Engineer: The target is a bacterial DUF3253 domain-containing protein, and the binder is a nanobody.

Target sequence: MKPAESTIRATIASLLKERGLGKTICPSEVARAIAGDTRRDWEPWMQQVRDTAAAMADEGSLQVTQRGHAVNAATAKGPIRLRLR

Starting design: QVQLVESGGGLVQAGGSLRLSCAASGFTDPIFSIYWYRQAPGKEREWVAAIIVPIDKLRYADSVKGRFTISRDNAKNTVYLQMNSLKPEDTAVYYCNVFVMTRSGQLIDYWGQGTQVTVSA

The two are predicted to dock like this:
């Protein structure tokens, strides 16, 4: 597992645990937790977060939805929601 | 076998300080995060401080920012919560929590048994 991927996995899972069972987060919350609240710092993380979320969904640990429908986090356009499965 | 043992709780006057410790042992899986949670009587358990382990990022709930500090000593496998400027509303059982992913991809929370903190007016 690459260092950035390990970091993103830990952050996704930890933020969802903070939020509570059955609740969701978006990729930008993960990026901001990693890189801080300045858009220039967190925005470059967004695609890596989406790619990692897609991998976690393929492994069965995460659900990724858009407007209530399952989507591929890596390729979906627009806002998505992440939830622990 | 995994063990988490909290200590350092007690009775303290408002404005006082306490340092909680959480001794961790038996972990073989990568640790994602370490949290301190608390639960006051009649309330839901809430997180107060966290370490996101791979980046050593510290996080705090708004209610404790500037007063509480989470830290760890990797050589001792111990996590600390330094609590300063304590208020009666900080009265709760404080829990250490370690969050891991197993090699099979399963997400697991480990919880200690808790330590009581009571802050008198």
């Amino acid at each position: 597992m690459k260092p950035a991927e390990s970091t993103i996995r830990a952050t996704i899972a930890s933020l969802l645990k903070e939020r509570g069972l059955g609740k969701t987060i978006c990729p930008s919350e993960v990026a901001r937790a990693i890189a801080g609240d300045t858009r220039r710092d967190w925005e470059p993380w967004m695609q890596q977060v989406r790619d990692t979320a897609a991998a976690m969904a393929d492994e069965g640990s995460l659900q990724v939805t858009q407007r209530g429908h399952a989507v591929n986090a890596a390729t979906a356009k627009g806002p998505i929601r992440l939830r622990l499965r | 076998q995994v063990q988490l043992v909290e200590s350092g709780g007690g009775l303290v006057q408002a404005g006082g300080s306490l340092r909680l410790s959480c001794a961790a042992s038996g972990f073989t899986d990568p640790i994602f995060s370490i949290y301190w949670y608390r639960q006051a009587p009649g309330k839901e358990r809430e997180w107060v401080a966290a370490i996101i382990v791979p980046i050593d990022k510290l996080r705090y709930a708004d209610s404790v920012k500037g007063r509480f500090t989470i830290s760890r000593d990797n050589a001792k496998n111990t996590v600390y919560l330094q609590m300063n400027s304590l208020k009666p509303e900080d009265t709760a059982v404080y829990y250490c929590n370690v969050f891991v992913m197993t090699r099979s991809g399963q997400l697991i929370d480990y919880w200690g048994q808790g330590t009581q903190v009571t802050v008198s007016a």

How does the design sit?

Analyst: Mainly along one target helix. Numbering each chain sequentially, the binder's Phe32 rests on the target's Arg9, Ala10 and Ala13, and its Phe99 on Ala13, Ser14 and Lys17. The binder's Tyr37, Asn97 and Asp109 make polar contacts with target Lys17, while its Tyr35, Trp47 and Arg59 meet target Glu18. Every structure here, and every gain, loss or tie, is a computational estimate rather than a measurement.

Engineer: What's the likely effect of the first round's mutation, S33P?

Analyst: Likely a large loss in binding. The binder's Ser33, in CDR1, hydrogen-bonds to target Ser14, and with proline no reliable complex emerges. Its ring may distort the backbone or crowd the helix. The starting design remains the current lead.

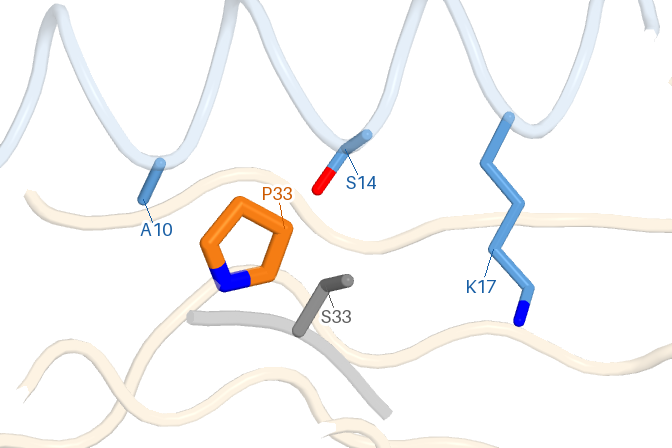
S33P near the target's Ala10, Ser14 and Lys17, with the old side chain gray, the new one orange and target residues blue. Only one of the repeated predictions is pictured each time, with dashes for its possible hydrogen bonds; the description keeps to bonds found in a majority of the models.

Engineer: True or false: F99W, in CDR3, weakens binding.

Analyst: True, it is predicted to bind more weakly, so Phe99 stays. Phenylalanine lies against the target's Ala13, Ser14 and Lys17, whereas tryptophan leaves the binding mode uncertain. The bigger ring probably lacks room.

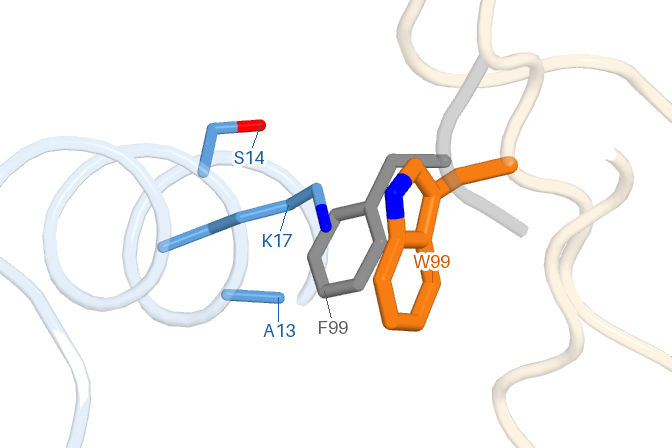
F99W beside the target's Ala13, Ser14 and Lys17.

Engineer: Predict the outcome of P30E on complex formation.

Analyst: Complex formation is predicted to be favoured. The binder's Pro30 has no lasting contact, but glutamate reaches from CDR1 to hydrogen-bond with target Ser6, plausibly adding an anchor near the start of the helix. This becomes the current lead.

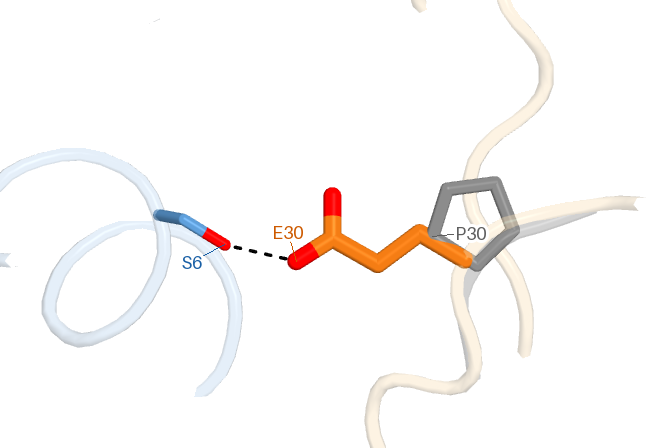
P30E with the target's Ser6.

Engineer: What should we expect from M101E?

Analyst: Likely a gain in binding, and it is carried forward. In CDR3, Met101 only grazes the target's Met1. Glutamate forms a salt bridge with target Arg9, which apparently outweighs sitting near the negative charge of target Glu59.

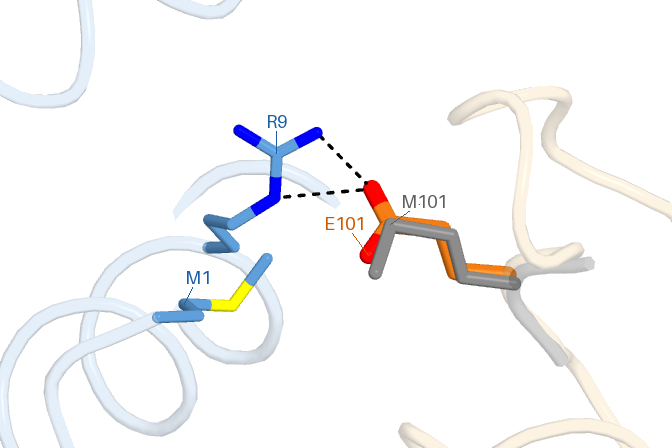
M101E with the target's Met1 and Arg9.

Engineer: True or false: F99L makes it a weaker binder.

Analyst: True, by prediction, so the current lead stands. Leucine retains the target's Ala13 and Lys17 but misses Ser14. Other binder residues gain some packing, while Ile52 slips off target Ser14 and Arg59 packs less on target Glu18. In this setting, the flat ring seems to fit better.

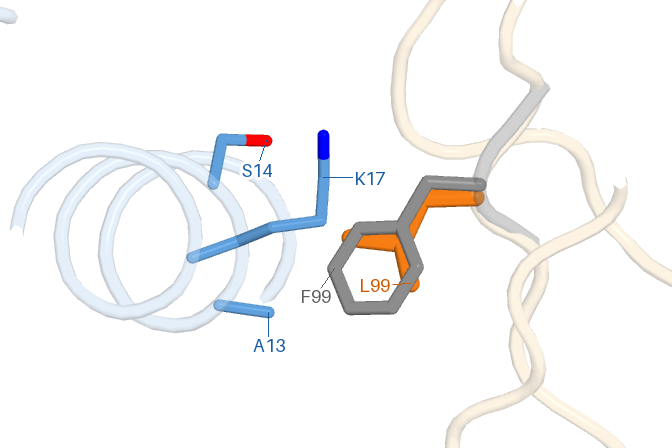
F99L against the target's Ala13, Ser14 and Lys17.

Engineer: How do F32Y, I52L and R59P together affect complex formation?

Analyst: It is predicted to be strongly disfavoured, and all three are dropped. Tyr32 preserves the phenylalanine's contacts. In CDR2, Leu52 only skims the target Ser14 that isoleucine packs against, and Pro59 gives up arginine's packing on target Leu15 and salt bridge to target Glu18. Those losses are plausible causes, but the round cannot separate them.

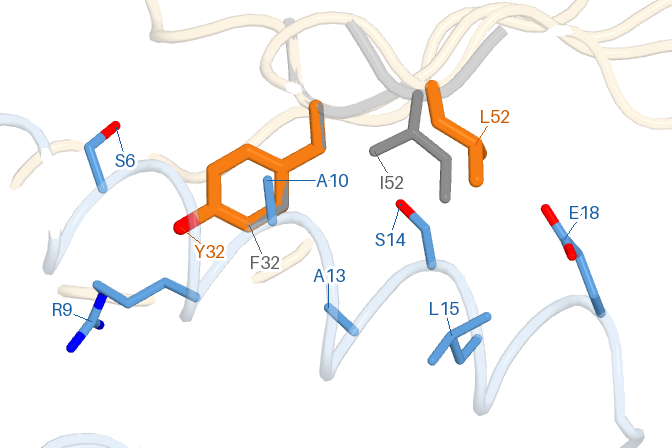
F32Y and I52L with the target's Ser6, Arg9, Ala10, Ala13, Ser14, Leu15 and Glu18.

Engineer: What's the likely effect of I55V?

Analyst: Likely no real change, so Ile55 stays. The shorter CDR2 side chain trades target Ile34 for Thr7, while the binder's Ile52 and Pro54 pick up target Ala10 and Ser6. The exchanges seem to balance.

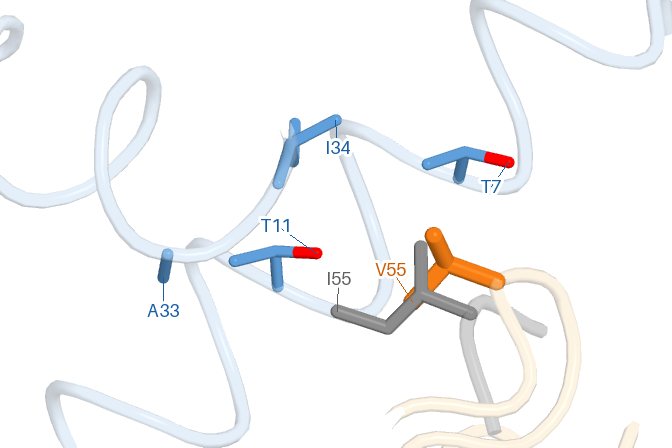
I55V among the target's Thr7, Thr11, Ala33 and Ile34.

Engineer: True or false: F32D weakens binding.

Analyst: True, it is predicted to become much weaker, and is discarded. The CDR1 ring covers the target's Arg9, Ala10 and Ala13, and with aspartate the model finds no dependable placement. Even with an arginine nearby, burying a charge against two alanines is probably costly.

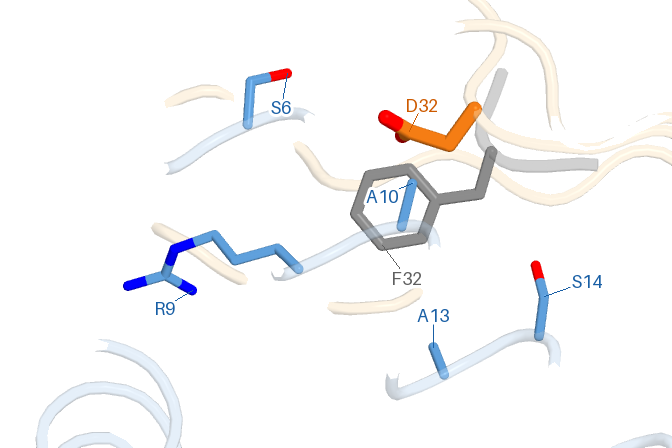
F32D near the target's Ser6, Arg9, Ala10, Ala13 and Ser14.

Engineer: Predict the outcome of E101D.

Analyst: Complex formation is predicted to be disfavoured, so Glu101 stays. Aspartate has the same charge but is one carbon shorter, and apparently cannot hold the salt bridge to target Arg9. The binder's Leu107 also loses target Ala13.

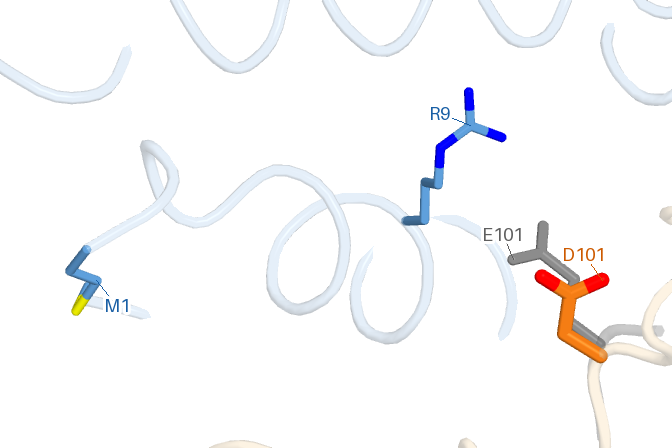
E101D with the target's Met1 and Arg9.

Engineer: What's the likely effect of F32I?

Analyst: Likely a loss in binding, so we keep Phe32. Of the ring's three target partners, isoleucine holds only Ala10, and the binder's Phe99 loses target Ser14. Being hydrophobic seems insufficient here without the breadth of a ring.

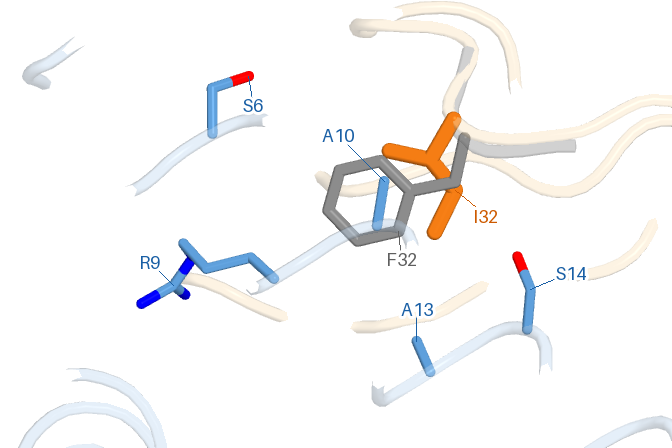
F32I facing the target's Ser6, Arg9, Ala10, Ala13 and Ser14.

Engineer: True or false: G105Y makes it a weaker binder.

Analyst: False, it is predicted to bind more strongly, and becomes the current lead. In CDR3, Gly105 hardly reaches the target's Arg9, Glu59 and Ser61. Tyrosine packs against that Arg9 and Glu59, probably filling unused space along their long side chains. The binder's Ile55 also gains target Thr7.

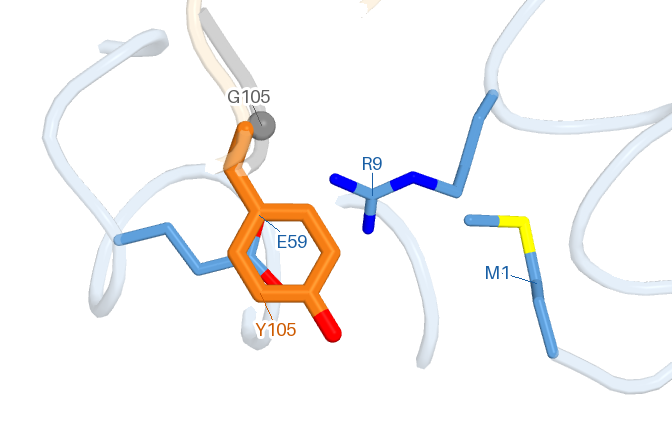
G105Y with the target's Met1, Arg9 and Glu59.

Engineer: What does Q106R do to complex formation?

Analyst: It is predicted to leave it unaffected, and is not adopted this round. Neither side chain at this CDR3 position keeps contact with the target, so the added charge has no evident partner.

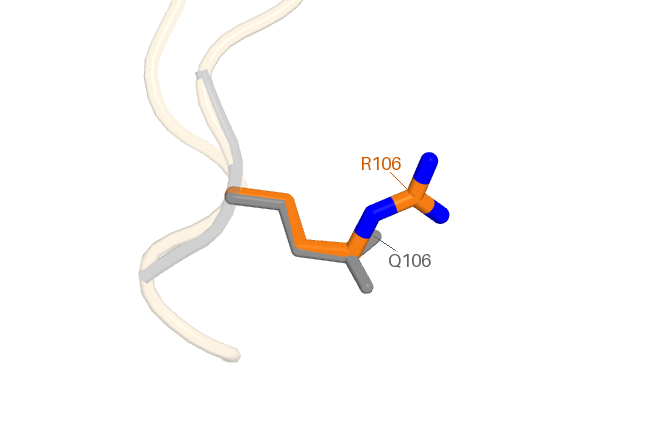
Q106R, with no target residue close enough to draw.

Engineer: What's the likely effect of combining F32Y, P54M and N97E?

Analyst: Likely a large loss in binding, so none is kept. Tyr32 retains the target's Arg9 and Ala10 but loses Ala13. Met54 adds target Ser6 to proline's Thr7 and Ala10, and Glu97 turns a hydrogen bond with target Lys17 into a salt bridge. Meanwhile, the binder's Ile55 and Phe99 each shed a contact. These shifts don't readily explain so large a drop, or single out a mutation.

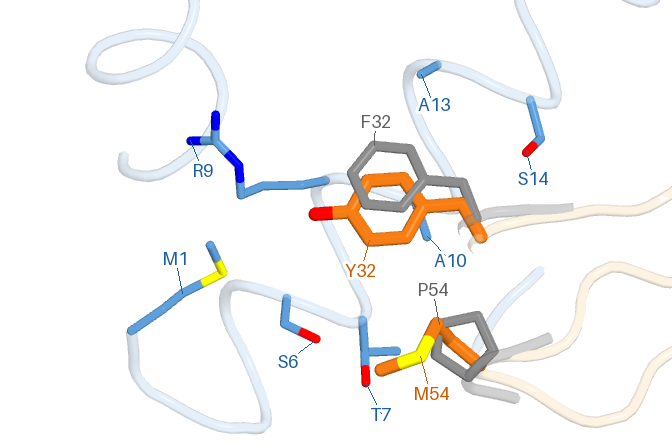
F32Y and P54M with the target's Met1, Ser6, Thr7, Arg9, Ala10, Ala13 and Ser14.

Engineer: True or false: A50L, F99P and E101L together weaken binding.

Analyst: True, predicted binding is far weaker, and the current lead stands. No convincing complex forms. Leu50 adds bulk where alanine just brushes target Glu18, Pro99 removes the ring lying on the helix, and Leu101 cannot form a salt bridge with target Arg9. Any of these could contribute.

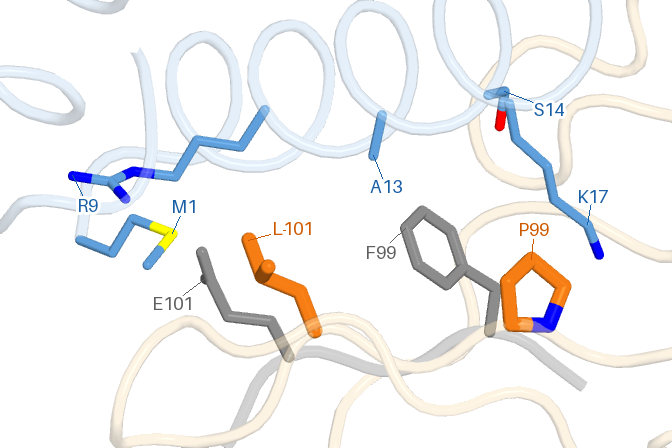
F99P and E101L near the target's Met1, Arg9, Ala13, Ser14 and Lys17.

Engineer: Predict the outcome of F99L now that Tyr105 is present.

Analyst: Complex formation is again predicted to be disfavoured, so it isn't adopted. Leucine keeps the target's Ala13 and Lys17 and loses Ser14. The binder's Tyr35 gains packing on that serine and its Ile52 moves to target Thr11, apparently without making up the difference.

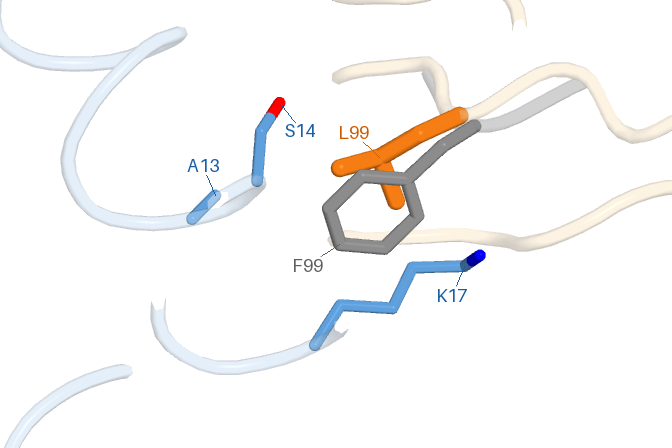
F99L beside the target's Ala13, Ser14 and Lys17.

Engineer: What's the likely effect of D56S?

Analyst: Likely no real change, and Asp56 stays. Neither residue at this CDR2 position engages the target steadily, so removing the charge seems to matter little.

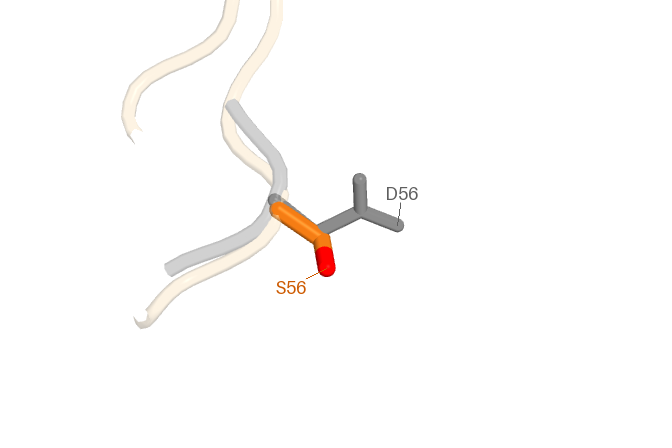
D56S, with no target residue within drawing range.

Engineer: True or false: D109N weakens binding.

Analyst: False; its predicted binding barely shifts, and the current lead keeps Asp109. This CDR3 aspartate forms a salt bridge with target Lys17, which asparagine scarcely contacts. The bridge may be dispensable because other binder residues also hold that lysine.

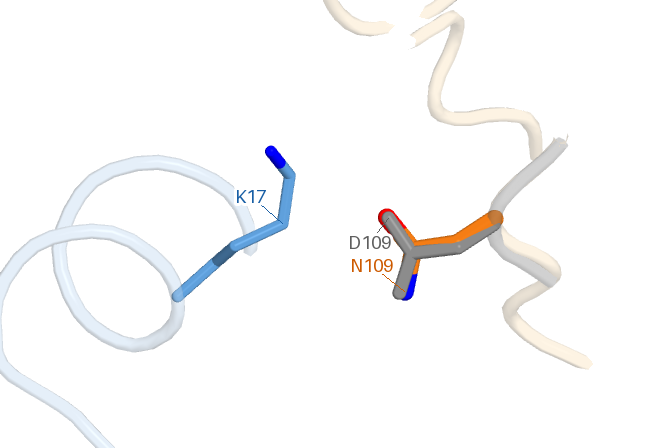
D109N with the target's Lys17.

Engineer: Predict the outcome of S33G, F99L and Q106R together.

Analyst: Complex formation is predicted to be favoured, and all three enter the current lead. Gly33 gives up serine's hydrogen bond to target Ser14, Leu99 packs only on target Lys17, and Arg106 has no steady partner. The binder's Tyr35 now packs on Ser14 and bonds to its side chain instead of its backbone, losing a hydrogen bond to target Glu18. The binder's Phe32 loses target Ala13.

Alone, F99L is unfavourable and Q106R neutral. Perhaps glycine lets the helix settle differently against leucine, but S33G is never tested alone, and the contacts don't establish the cause.

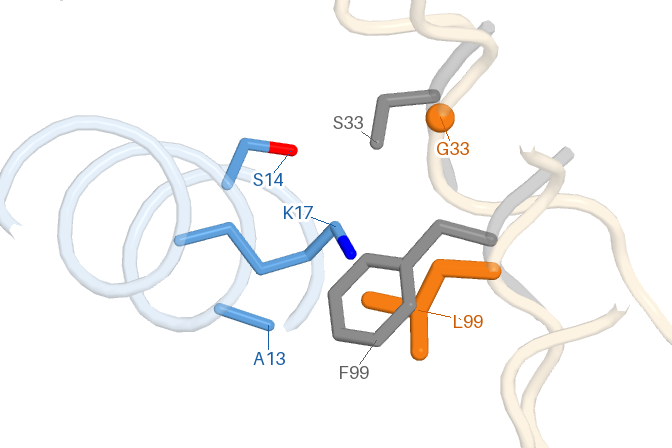
F99L and S33G with the target's Ala13, Ser14 and Lys17.

Engineer: What's the likely effect of R59K?

Analyst: Likely no real change, so the binder's Arg59 stays. Lysine preserves both the packing on target Leu15 and the salt bridge to target Glu18, suggesting that either long, positive side chain serves.

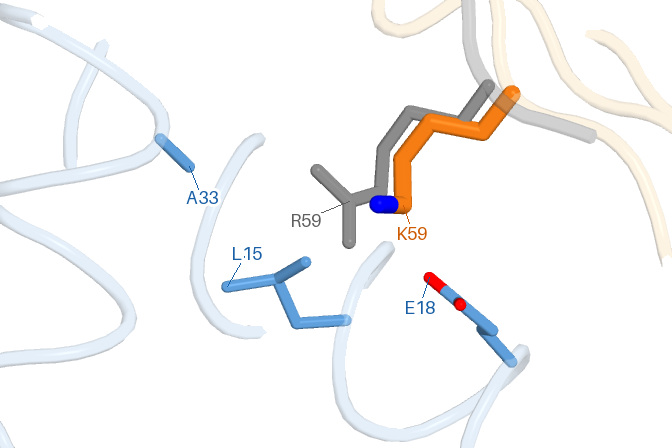
R59K with the target's Leu15, Glu18 and Ala33.

Engineer: Which design is best overall?

Analyst: The one carrying P30E, S33G, F99L, M101E, G105Y and Q106R. It is predicted to bind far better than the start, with a confidently modelled interface.

Final design: QVQLVESGGGLVQAGGSLRLSCAASGFTDEIFGIYWYRQAPGKEREWVAAIIVPIDKLRYADSVKGRFTISRDNAKNTVYLQMNSLKPEDTAVYYCNVLVETRSYRLIDYWGQGTQVTVSA

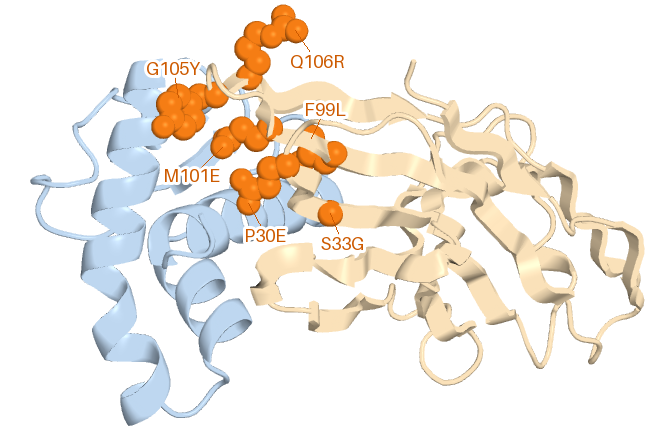
The final complex, with the target pale blue, the binder pale orange and side chains that differ from the start as orange spheres.

Engineer: So what does this target want from a binder?

Analyst: The predictions favour covering its helix from Ser6 to Glu18. At one end, they favour binder Glu30 bonding to target Ser6, and three side chains around target Arg9: the broad ring of Phe32, a glutamate at 101 long enough for a salt bridge, and Tyr105, which also reaches target Glu59.

In the middle, the binder's Ile52, Pro54 and Ile55 supply nonpolar packing, and its Tyr35 meets target Ser14. At binder position 99, phenylalanine is preferred alongside Ser33, while leucine comes out ahead only in the combination with Gly33 and Arg106. At the far end, the binder's Tyr37 and Asn97 hydrogen-bond to target Lys17, and its Trp47 and an arginine or lysine at 59 meet target Glu18. Binder positions 55, 56, 106 and 109 tolerate the substitutions tried.

The predictions argue against proline at binder position 33, tryptophan at 99, aspartate or isoleucine at 32, and shortening Glu101 to aspartate.